A nanobody against a Corynebacterium acyl carrier protein

The target, an acyl carrier protein from an unclassified Corynebacterium, has this sequence: MASLQEQLAKLQSTQDSDARTAQPTTAQKIRTIIARVLGEEPESIATSTLLQDLGASSLDIIEIAVRLEIEFPQQLRSDKVRATMSIADLAVLIDATQG

The starting nanobody has this sequence: QVQLQESGGGLVQAGGSLRLSCAAAGRSISDFIMGWFRQAPGKEREFVGTMGSKSGRTYYADSVKGRFIISRDNAKNTVYLQMNSLKPEDTAVYYCAAEDPYGSAPGAEAYWGQGTQVTVSS

Here is the predicted structure of the unmutated complex.
């Protein structure tokens, strides 16, 4: 649930990352991995776009899933990644684990 | 931070065409991934397509691929959805969205328009 209070808390939490702006968010890390696998620019991939709508093959999905498990150990198992998920779905799943 | 206003919706016969516009104010559309979504009565919001912020790379839902075309005019700060070969199944409220690809949280930096109704009669 993306309430106004939740949105404001996210803005406040970026205050620390703005000090150096070197720490990507969960969603930004996921975007970079997907872009690398697909050979696309990160800024061409919206967080709401499903992996299947990006033209990801079944082999692309497997590679994305393995790379995500490596990046987020113990927060995401590769067998939980589905072609019907978006970056937003994956970020929610990852952030809810190890919570 | 960016305000979006859709226009161009209406009633059209099946097989016809319609062009939607999404005018942006406050910031340049070139800063955002621009997207189109739609919602039919009683259904969840459905992805239609997106255009990347710098590259202009487009992605489309399978249901509209080959029939719908996203384009933009940076001078008018406007993104378009050209809808061709319309079907009754395309009937929905269409929404324009802007996403900052460097935003701090999923969906937290997405900006939405109010929507424009498209009705395709058989």
């Amino acid at each position: 649930m993306a309430s106004l209070q939740e949105q404001l808390a996210k803005l406040q939490s970026t205050q620390d990352s703005d000090a150096r702006t070197a720490q990507p968010t969960t969603a930004q890390k996921i975007r970079t991995i997907i872009a690398r696998v697909l050979g696309e620019e990160p800024e061409s991939i919206a967080t709401s776009t499903l992996l299947q709508d990006l033209g990801a093959s079944s082999l692309d999905i497997i590679e994305i899933a393995v790379r995500l498990e490596i990046e987020f150990p113990q927060q995401l198992r590769s067998d939980k990644v589905r072609a019907t998920m978006s970056i937003a779905d994956l970020a929610v799943l990852i952030d809810a684990t190890q919570g | 931070q960016v305000q979006l206003q859709e226009s161009g919706g209406g009633l059209v016969q099946a097989g016809g065409s319609l062009r939607l516009s999404c005018a942006a104010a406050g910031r340049s559309i070139s800063d955002f991934i621009m997207g189109w979504f739609r919602q039919a009565p009683g259904k969840e919001r459905e992805f239609v397509g997106t255009m990347g912020s710098k590259s202009g790379r487009t992605y489309y839902a399978d249901s509209v691929k080959g029939r719908f075309i996203i384009s933009r005019d940076n001078a008018k700060n406007t993104v378009y959805l050209q809808m061709n070969s319309l079907k009754p199944e395309d009937t929905a409220v269409y929404y324009c969205a802007a996403e900052d690809p460097y935003g701090s949280a999923p969906g937290a930096e997405a900006y939405w328009g109010q929507g424009t109704q498209v009705t395709v009669s058989s």

Residues are numbered sequentially along each chain, without an antibody numbering scheme. Every structure and binding effect described here is computed, and none is measured.

The site centers on target residues 40 to 54, a stretch of loops and short helices rich in acidic and small side chains, together with the helical Gln28 and Arg31. At the start, the binder's CDR1 rests on target Glu43, Ile45 and Ala46, while CDR2 meets Glu40, Glu43, Ser44 and Leu54. CDR3 reaches Gln28, Arg31 and Thr47, and framework Phe47 lies against target Thr49 and Asp53. Each trial mutates the parent sequence, meaning the best design so far.

Trial 1. If you make Ser55→Asn and Tyr59→Phe in CDR2, predicted binding goes up sharply. Ser55 only grazes target Ser44, whereas the longer Asn hydrogen-bonds to it. Phe59 gives up the tyrosine's hydrogen bond to target Glu40 but still packs against Glu40, Ser44 and Leu54, suggesting that the ring matters more than its hydroxyl. Binder Pro106 also loses touch with target Ala91. The two mutations share the credit, and both are carried forward.

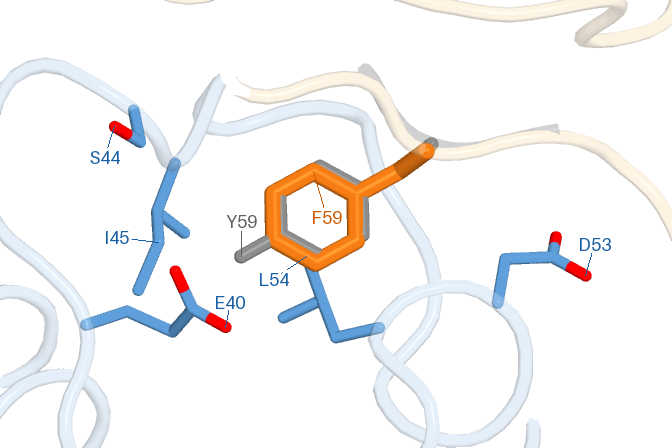
Tyr59→Phe beside target Glu40, Ser44, Ile45, Asp53 and Leu54, with the old side chain gray, the new one orange and target residues blue. The close-ups each come from a single predicted structure, whose polar contacts are dashed; the text follows the consensus of the predictions, so the two can differ.

Trial 2. The variant with Phe32→Tyr in CDR1 and Ser53→Thr in CDR2 is predicted to be a worse binder than the parent sequence. Neither aromatic residue at 32 holds a steady target contact, and Thr53 keeps the serine's backbone-to-backbone hydrogen bond with target Glu43. Binder Pro101 even gains a backbone hydrogen bond to target Gln28. The contacts do not explain the decline, and the pair is dropped.

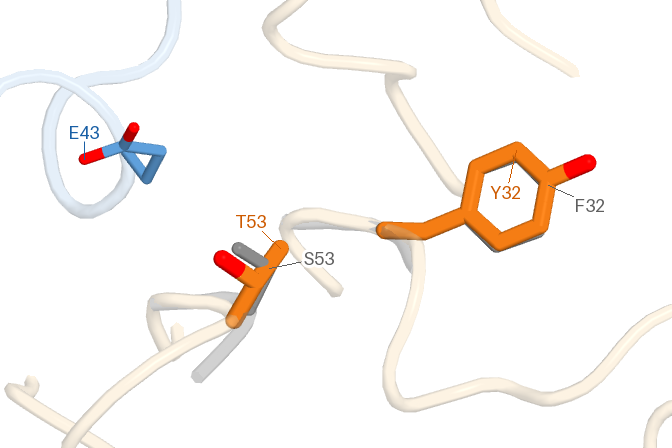
Ser53→Thr and Phe32→Tyr with target Glu43, the old binder laid onto the new pose.

Trial 3. Modelling Pro101→Ile and Ala105→Gly, both in CDR3, suggests better binding. Pro101 packs against target Glu43, and Ile101 packs against both Glu43 and Arg31. These charged residues have hydrocarbon stems that a branched, nonpolar side chain can plausibly cover. Position 105 has no steady contact before or after, though glycine could loosen the loop. Binder Ile33 also picks up target Ser44. Both mutations join the parent sequence.

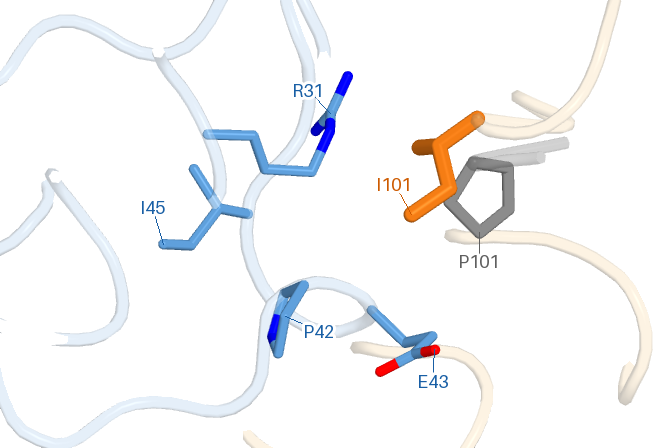
Pro101→Ile among target Arg31, Pro42, Glu43 and Ile45.

Trial 4. For Thr50→Pro in CDR2 and Tyr102→His in CDR3, the predicted effect on binding is strongly unfavorable. In the parent sequence, Thr50 brushes target Ala46 and Thr49, while Tyr102 now packs against target Glu43 and hydrogen-bonds to it. The variant cannot be placed reliably on the target. Proline may distort its strand, or the shorter histidine may fall short of Glu43. Neither is kept.

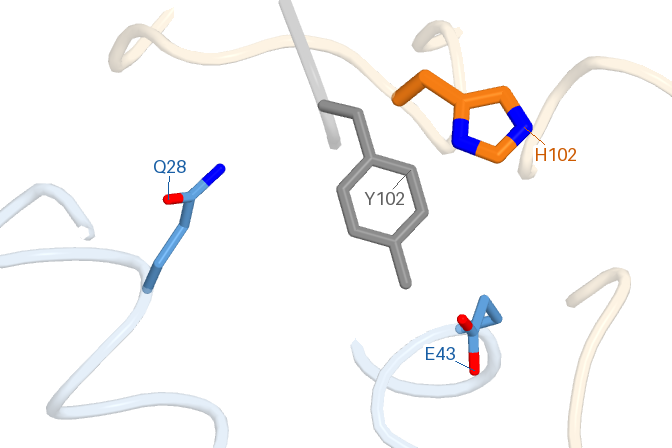
Tyr102→His near target Gln28 and Glu43, the variant laid onto the earlier design's pose.

Trial 5. Following Ser53→Pro and Phe59→Ile in CDR2, the binder is expected to bind much more weakly. No trustworthy pose emerges, so only the old contacts offer clues. Ser53 shares a backbone hydrogen bond with target Glu43, and proline restricts the backbone and lacks an amide hydrogen. Isoleucine cannot reproduce the flat face that Phe59 lays on target Glu40, Ser44 and Leu54. Either could be responsible, and both are discarded.

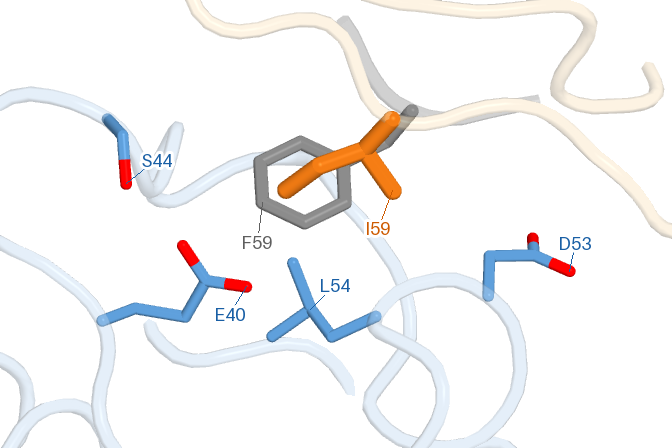
Phe59→Ile with target Glu40, Ser44, Asp53 and Leu54.

Trial 6. With Ser53→Met in CDR2 and Ile101→Val in CDR3, the modelled complex seems far more loosely bound. Met53 loses the backbone hydrogen bond to target Glu43 and finds nothing steady in return. The shorter Val101 still packs against Glu43, but meets target Arg31 through a backbone hydrogen bond in place of packing. Both changes plausibly loosen the fit around Glu43, and the parent sequence stands.

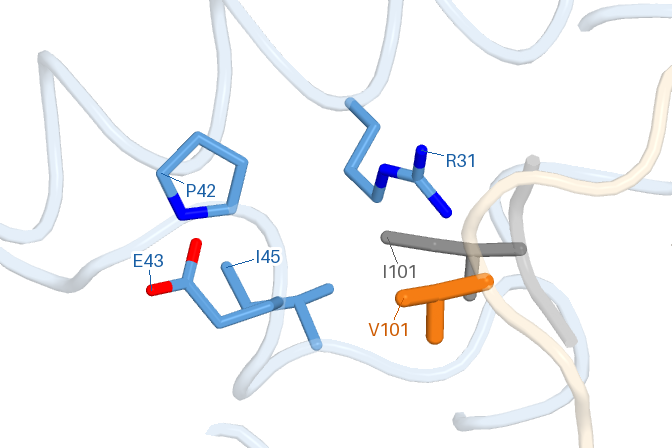
Ile101→Val beside target Arg31, Pro42, Glu43 and Ile45.

Trial 7. If you make Pro106→Ser and Glu109→Tyr in CDR3, predicted binding goes up. Neither old residue has a steady target contact, nor does Ser106. Tyr109, however, packs against target Ala46, whose small methyl group suits an aromatic face. Binder Gly107 also gains a backbone hydrogen bond to target Thr47, perhaps because removing proline lets the loop resettle. The pair is carried forward.

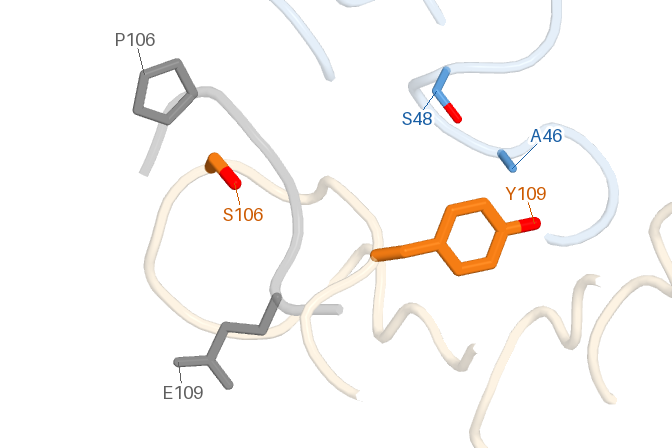
Glu109→Tyr and Pro106→Ser with target Ala46 and Ser48, the old binder laid onto the new pose.

Trial 8. The variant with Ile33→Leu in CDR1 and Gly52→Trp in CDR2 is predicted to bind far worse than the parent sequence. Ile33 lies across target Glu43, Ser44, Ile45 and Ala46, and Gly52 just skims Glu43 and Ser44. The variant has no dependable pose. Tryptophan probably needs more room than glycine leaves, although leucine's different branching could also spoil the fit. Both are set aside.

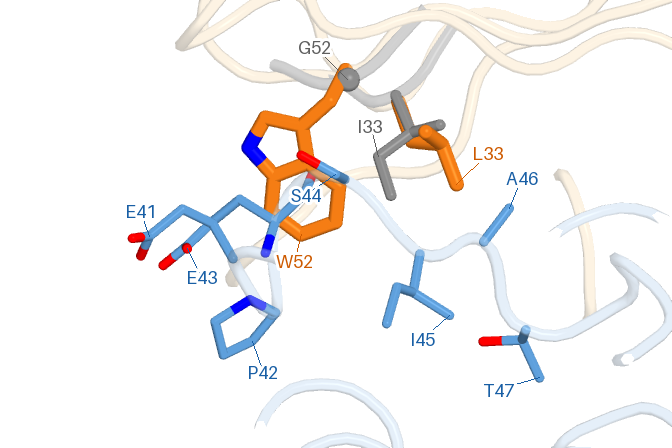
Ile33→Leu and Gly52→Trp along target residues Glu41 to Thr47, the variant laid onto the earlier design's pose.

Trial 9. Modelling Glu99→Asp and Tyr102→Val in CDR3 suggests much poorer binding. Glu99 forms a salt bridge with target Arg31, packs against Ala46 and Thr47, and hydrogen-bonds to both the backbone and side chain of Thr47. Aspartate keeps the charge but may lack the reach. Valine has no hydroxyl to replace Tyr102's hydrogen bond with target Glu43. The binding arrangement becomes uncertain, and neither mutation is retained.

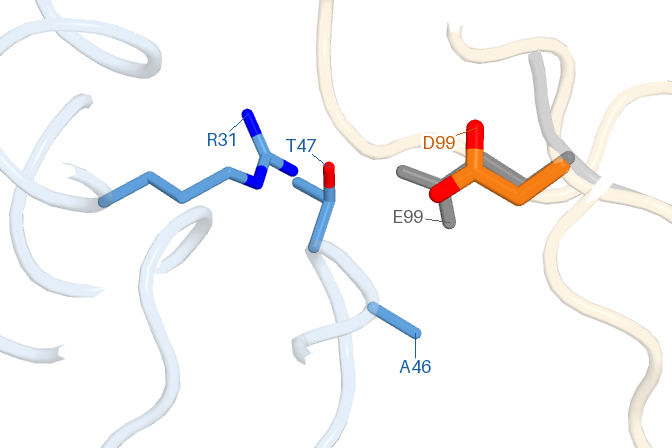
Glu99→Asp near target Arg31, Ala46 and Thr47, the variant laid onto the earlier design's pose.

Trial 10. Gly52→Ser and Arg57→Tyr in CDR2 are computed to be highly unfavorable for binding. Arg57 packs against target Glu40 and Ser44 and forms a salt bridge with Glu40, which neutral tyrosine cannot do. Even a serine may crowd the spot where Gly52 approaches target Glu43 and Ser44. No convincing pose is found to distinguish these explanations, and the parent sequence is unchanged.

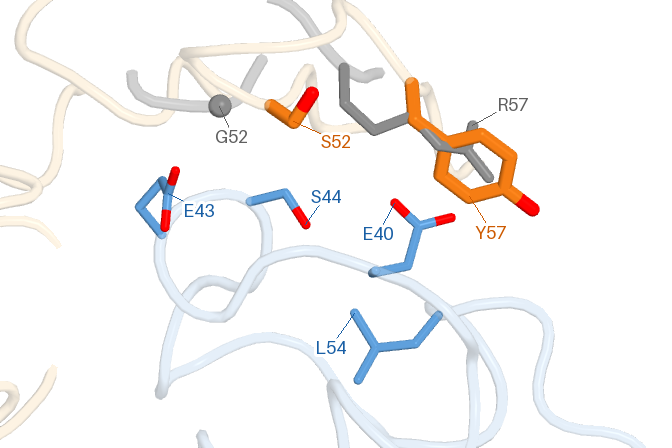
Arg57→Tyr and Gly52→Ser with target Glu40, Glu43, Ser44 and Leu54.

Trial 11. Following Phe59→Tyr in CDR2 and Ala108→Tyr in CDR3, the binder is predicted to bind more weakly. Tyr59 keeps target Ser44 and Leu54 but loses Glu40. Ala108 hardly reaches target Thr47, while Tyr108 packs against Ala88. Meanwhile binder Phe47 stops packing against target Thr49, and binder Glu99 against target Thr47. The new contact seems to come at the expense of established ones, and the pair is dropped.

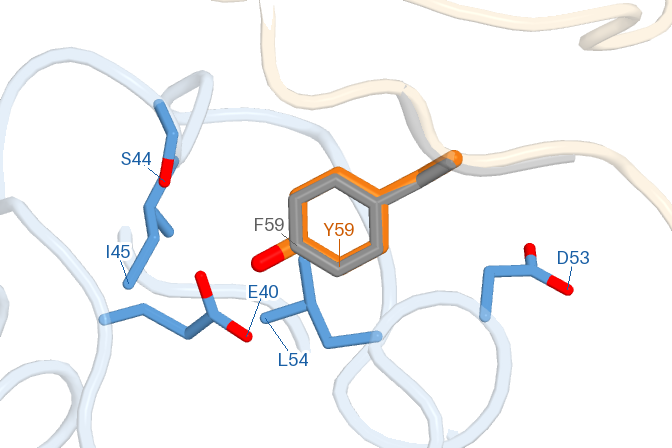
Phe59→Tyr beside target Glu40, Ser44, Ile45, Asp53 and Leu54.

Trial 12. With Ile101→Leu and Ala108→Val in CDR3, the predicted complex seems much more loosely bound. Leu101 still packs against target Arg31 and Glu43, but lacks the backbone hydrogen bond to Gln28 that Ile101 makes in this parent sequence. Val108 has no steady contact, and binder Tyr102 loses both its packing and its hydrogen bond with target Glu43. Modest changes of shape may thus unsettle neighboring loop residues. Neither is kept.

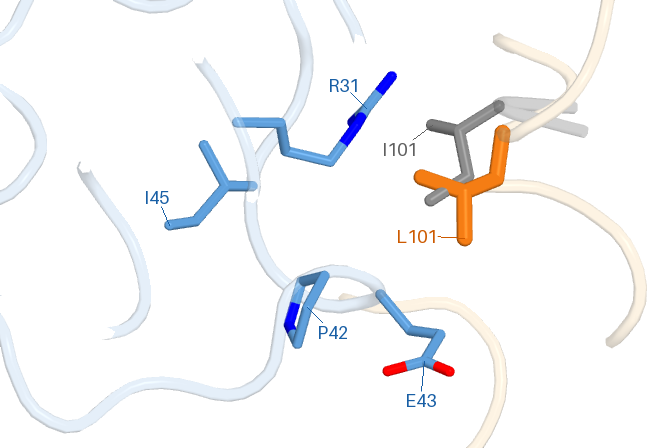
Ile101→Leu among target Arg31, Pro42, Glu43 and Ile45.

Trial 13. If you make Phe59→Tyr in CDR2 and Tyr109→Arg in CDR3, computed binding falls steeply. Tyr59 hydrogen-bonds to target Glu40 in place of packing against it, and keeps Ser44 and Leu54. Arg109 loses the tyrosine's contact with target Ala46, and binder Gly107 loses its hydrogen bond to target Thr47. A flexible, charged side chain seems a poor partner for Ala46, though position 59 may contribute. Both are discarded.

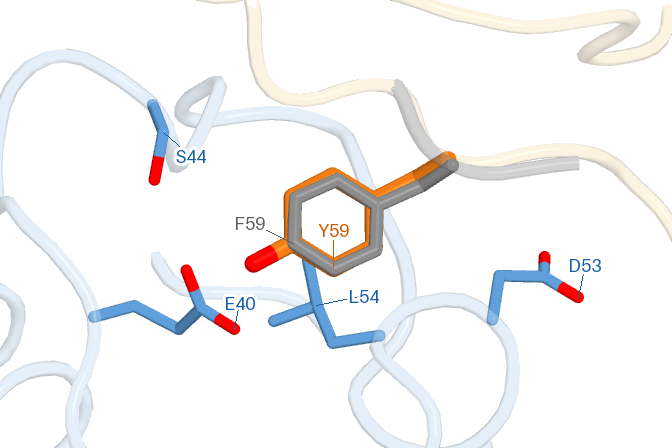
Phe59→Tyr with target Glu40, Ser44, Asp53 and Leu54.

Trial 14. The variant with Ser53→Gly and Asn55→Ser in CDR2 is expected to be a worse binder than the parent sequence. Ser55 manages the same hydrogen bond to target Ser44 as Asn, but Gly53 loses the backbone bond to target Glu43. The pose shifts, costing binder Ile101 its contacts with target Gln28 and Arg31, and binder Tyr102 its hydrogen bond to Glu43. Glycine's flexibility is a plausible cause. The parent sequence stays.

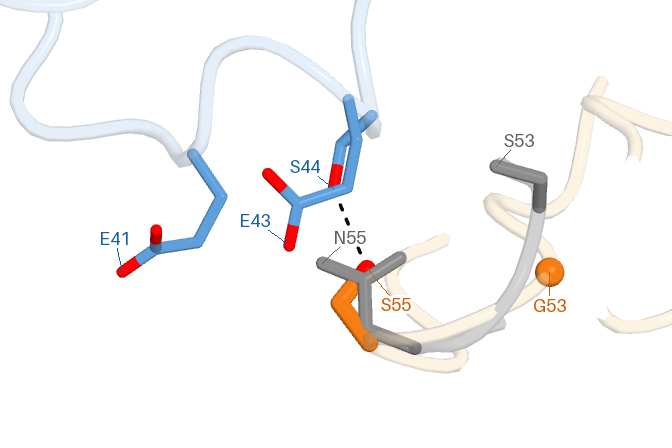
Asn55→Ser and Ser53→Gly near target Glu41, Glu43 and Ser44.

Trial 15. Modelling Asn55→Gln in CDR2 and Gly107→Ala in CDR3 suggests essentially unchanged binding. The longer Gln55 trades the hydrogen bond with target Ser44 for packing against Glu41. Ala107 loses the glycine's backbone hydrogen bond to target Thr47. Either these bonds contribute little or the new packing offsets them. With no clear gain, the mutations are not adopted.

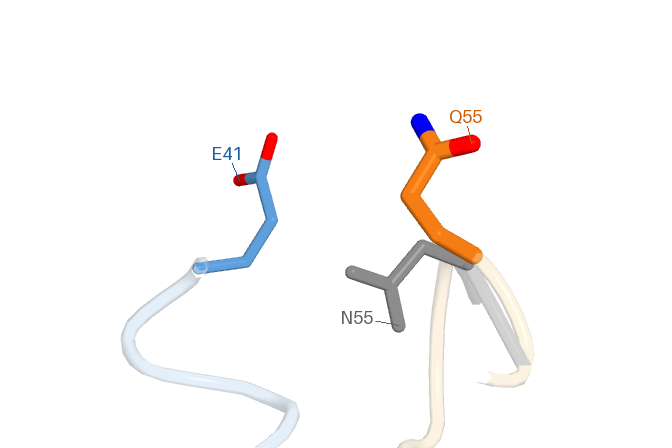
Asn55→Gln beside target Glu41, the old binder laid onto the new pose.

Trial 16. For Phe59→Met in CDR2 and Glu99→Asp in CDR3, the binding prediction is strongly unfavorable. Flexible methionine replaces the ring resting on target Glu40, Ser44 and Leu54, while aspartate shortens the side chain linking target Arg31 and Thr47. As in trial 9, an Asp99 variant has no reliable pose, but the same is true of the non-aromatic position 59 variant in trial 5. Both mutations remain suspect and are dropped.

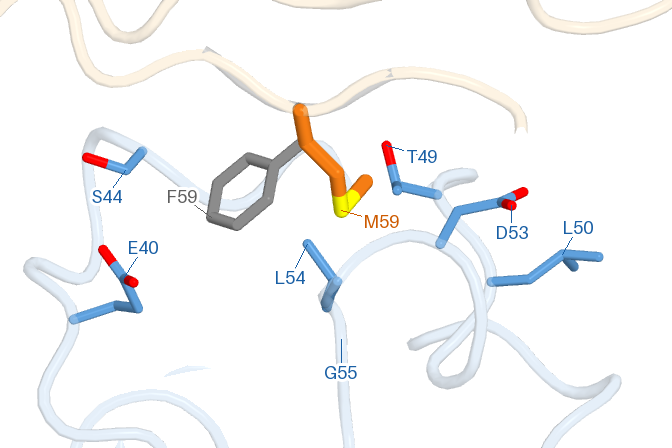
Phe59→Met amid target Glu40, Ser44, Thr49, Leu50, Asp53, Leu54 and Gly55, the variant laid onto the earlier design's pose.

Trial 17. Following Phe59→Tyr in CDR2 and Ile101→Val in CDR3, the binder is predicted to bind more weakly. Tyr59 retains target Ser44 and Leu54 but loses Glu40. Val101 keeps target Arg31 while losing Glu43 and Gln28, and binder Phe47 comes away from target Thr49. Thinner packing at several points plausibly explains the decline, and neither mutation is carried forward.

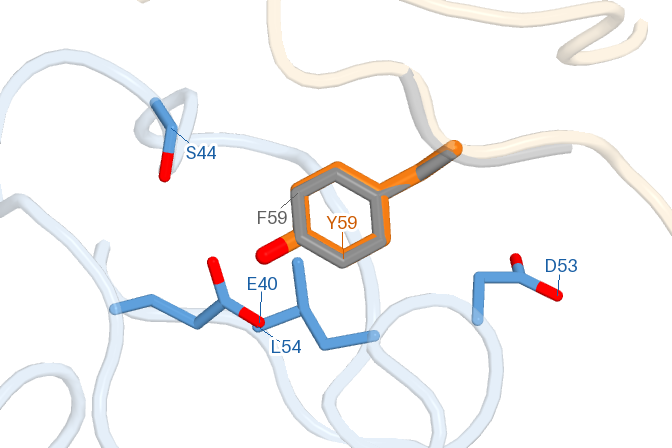
Phe59→Tyr next to target Glu40, Ser44, Asp53 and Leu54.

The best design is the one from trial 7, carrying Ser55→Asn, Tyr59→Phe, Pro101→Ile, Ala105→Gly, Pro106→Ser and Glu109→Tyr. It is predicted to bind far better than the starting nanobody, and its interface is modelled with confidence.

Its sequence is: QVQLQESGGGLVQAGGSLRLSCAAAGRSISDFIMGWFRQAPGKEREFVGTMGSKNGRTFYADSVKGRFIISRDNAKNTVYLQMNSLKPEDTAVYYCAAEDIYGSGSGAYAYWGQGTQVTVSS

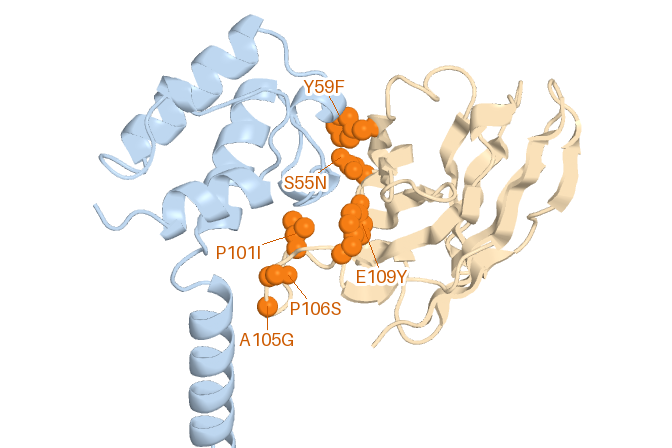
The whole final complex, with the target pale blue, the binder pale orange and side chains that differ from the start shown as orange spheres.

Because mutations come in pairs, individual preferences remain inferences. The predictions favor a binder with long, complementary charges: Glu99 for target Arg31 and Thr47, and Arg57 for target Glu40. Around target Glu43, they favor Ser53 for backbone pairing, Tyr102 for hydrogen bonding, and isoleucine at 33 and 101 for close packing. Aromatic rings suit binder position 59 over target Ser44 and Leu54, position 109 over Ala46, and position 47 over Thr49 and Asp53. At 59, phenylalanine fares best, while 55 appears to accept either Asn or Gln.

The predictions disfavor variants that shorten Glu99, neutralize Arg57, replace Ser53 or Ile101, or remove the ring at 59 or 109. They also argue against shrinking Tyr102, placing proline at 50, and adding bulk at Gly52 or Ala108.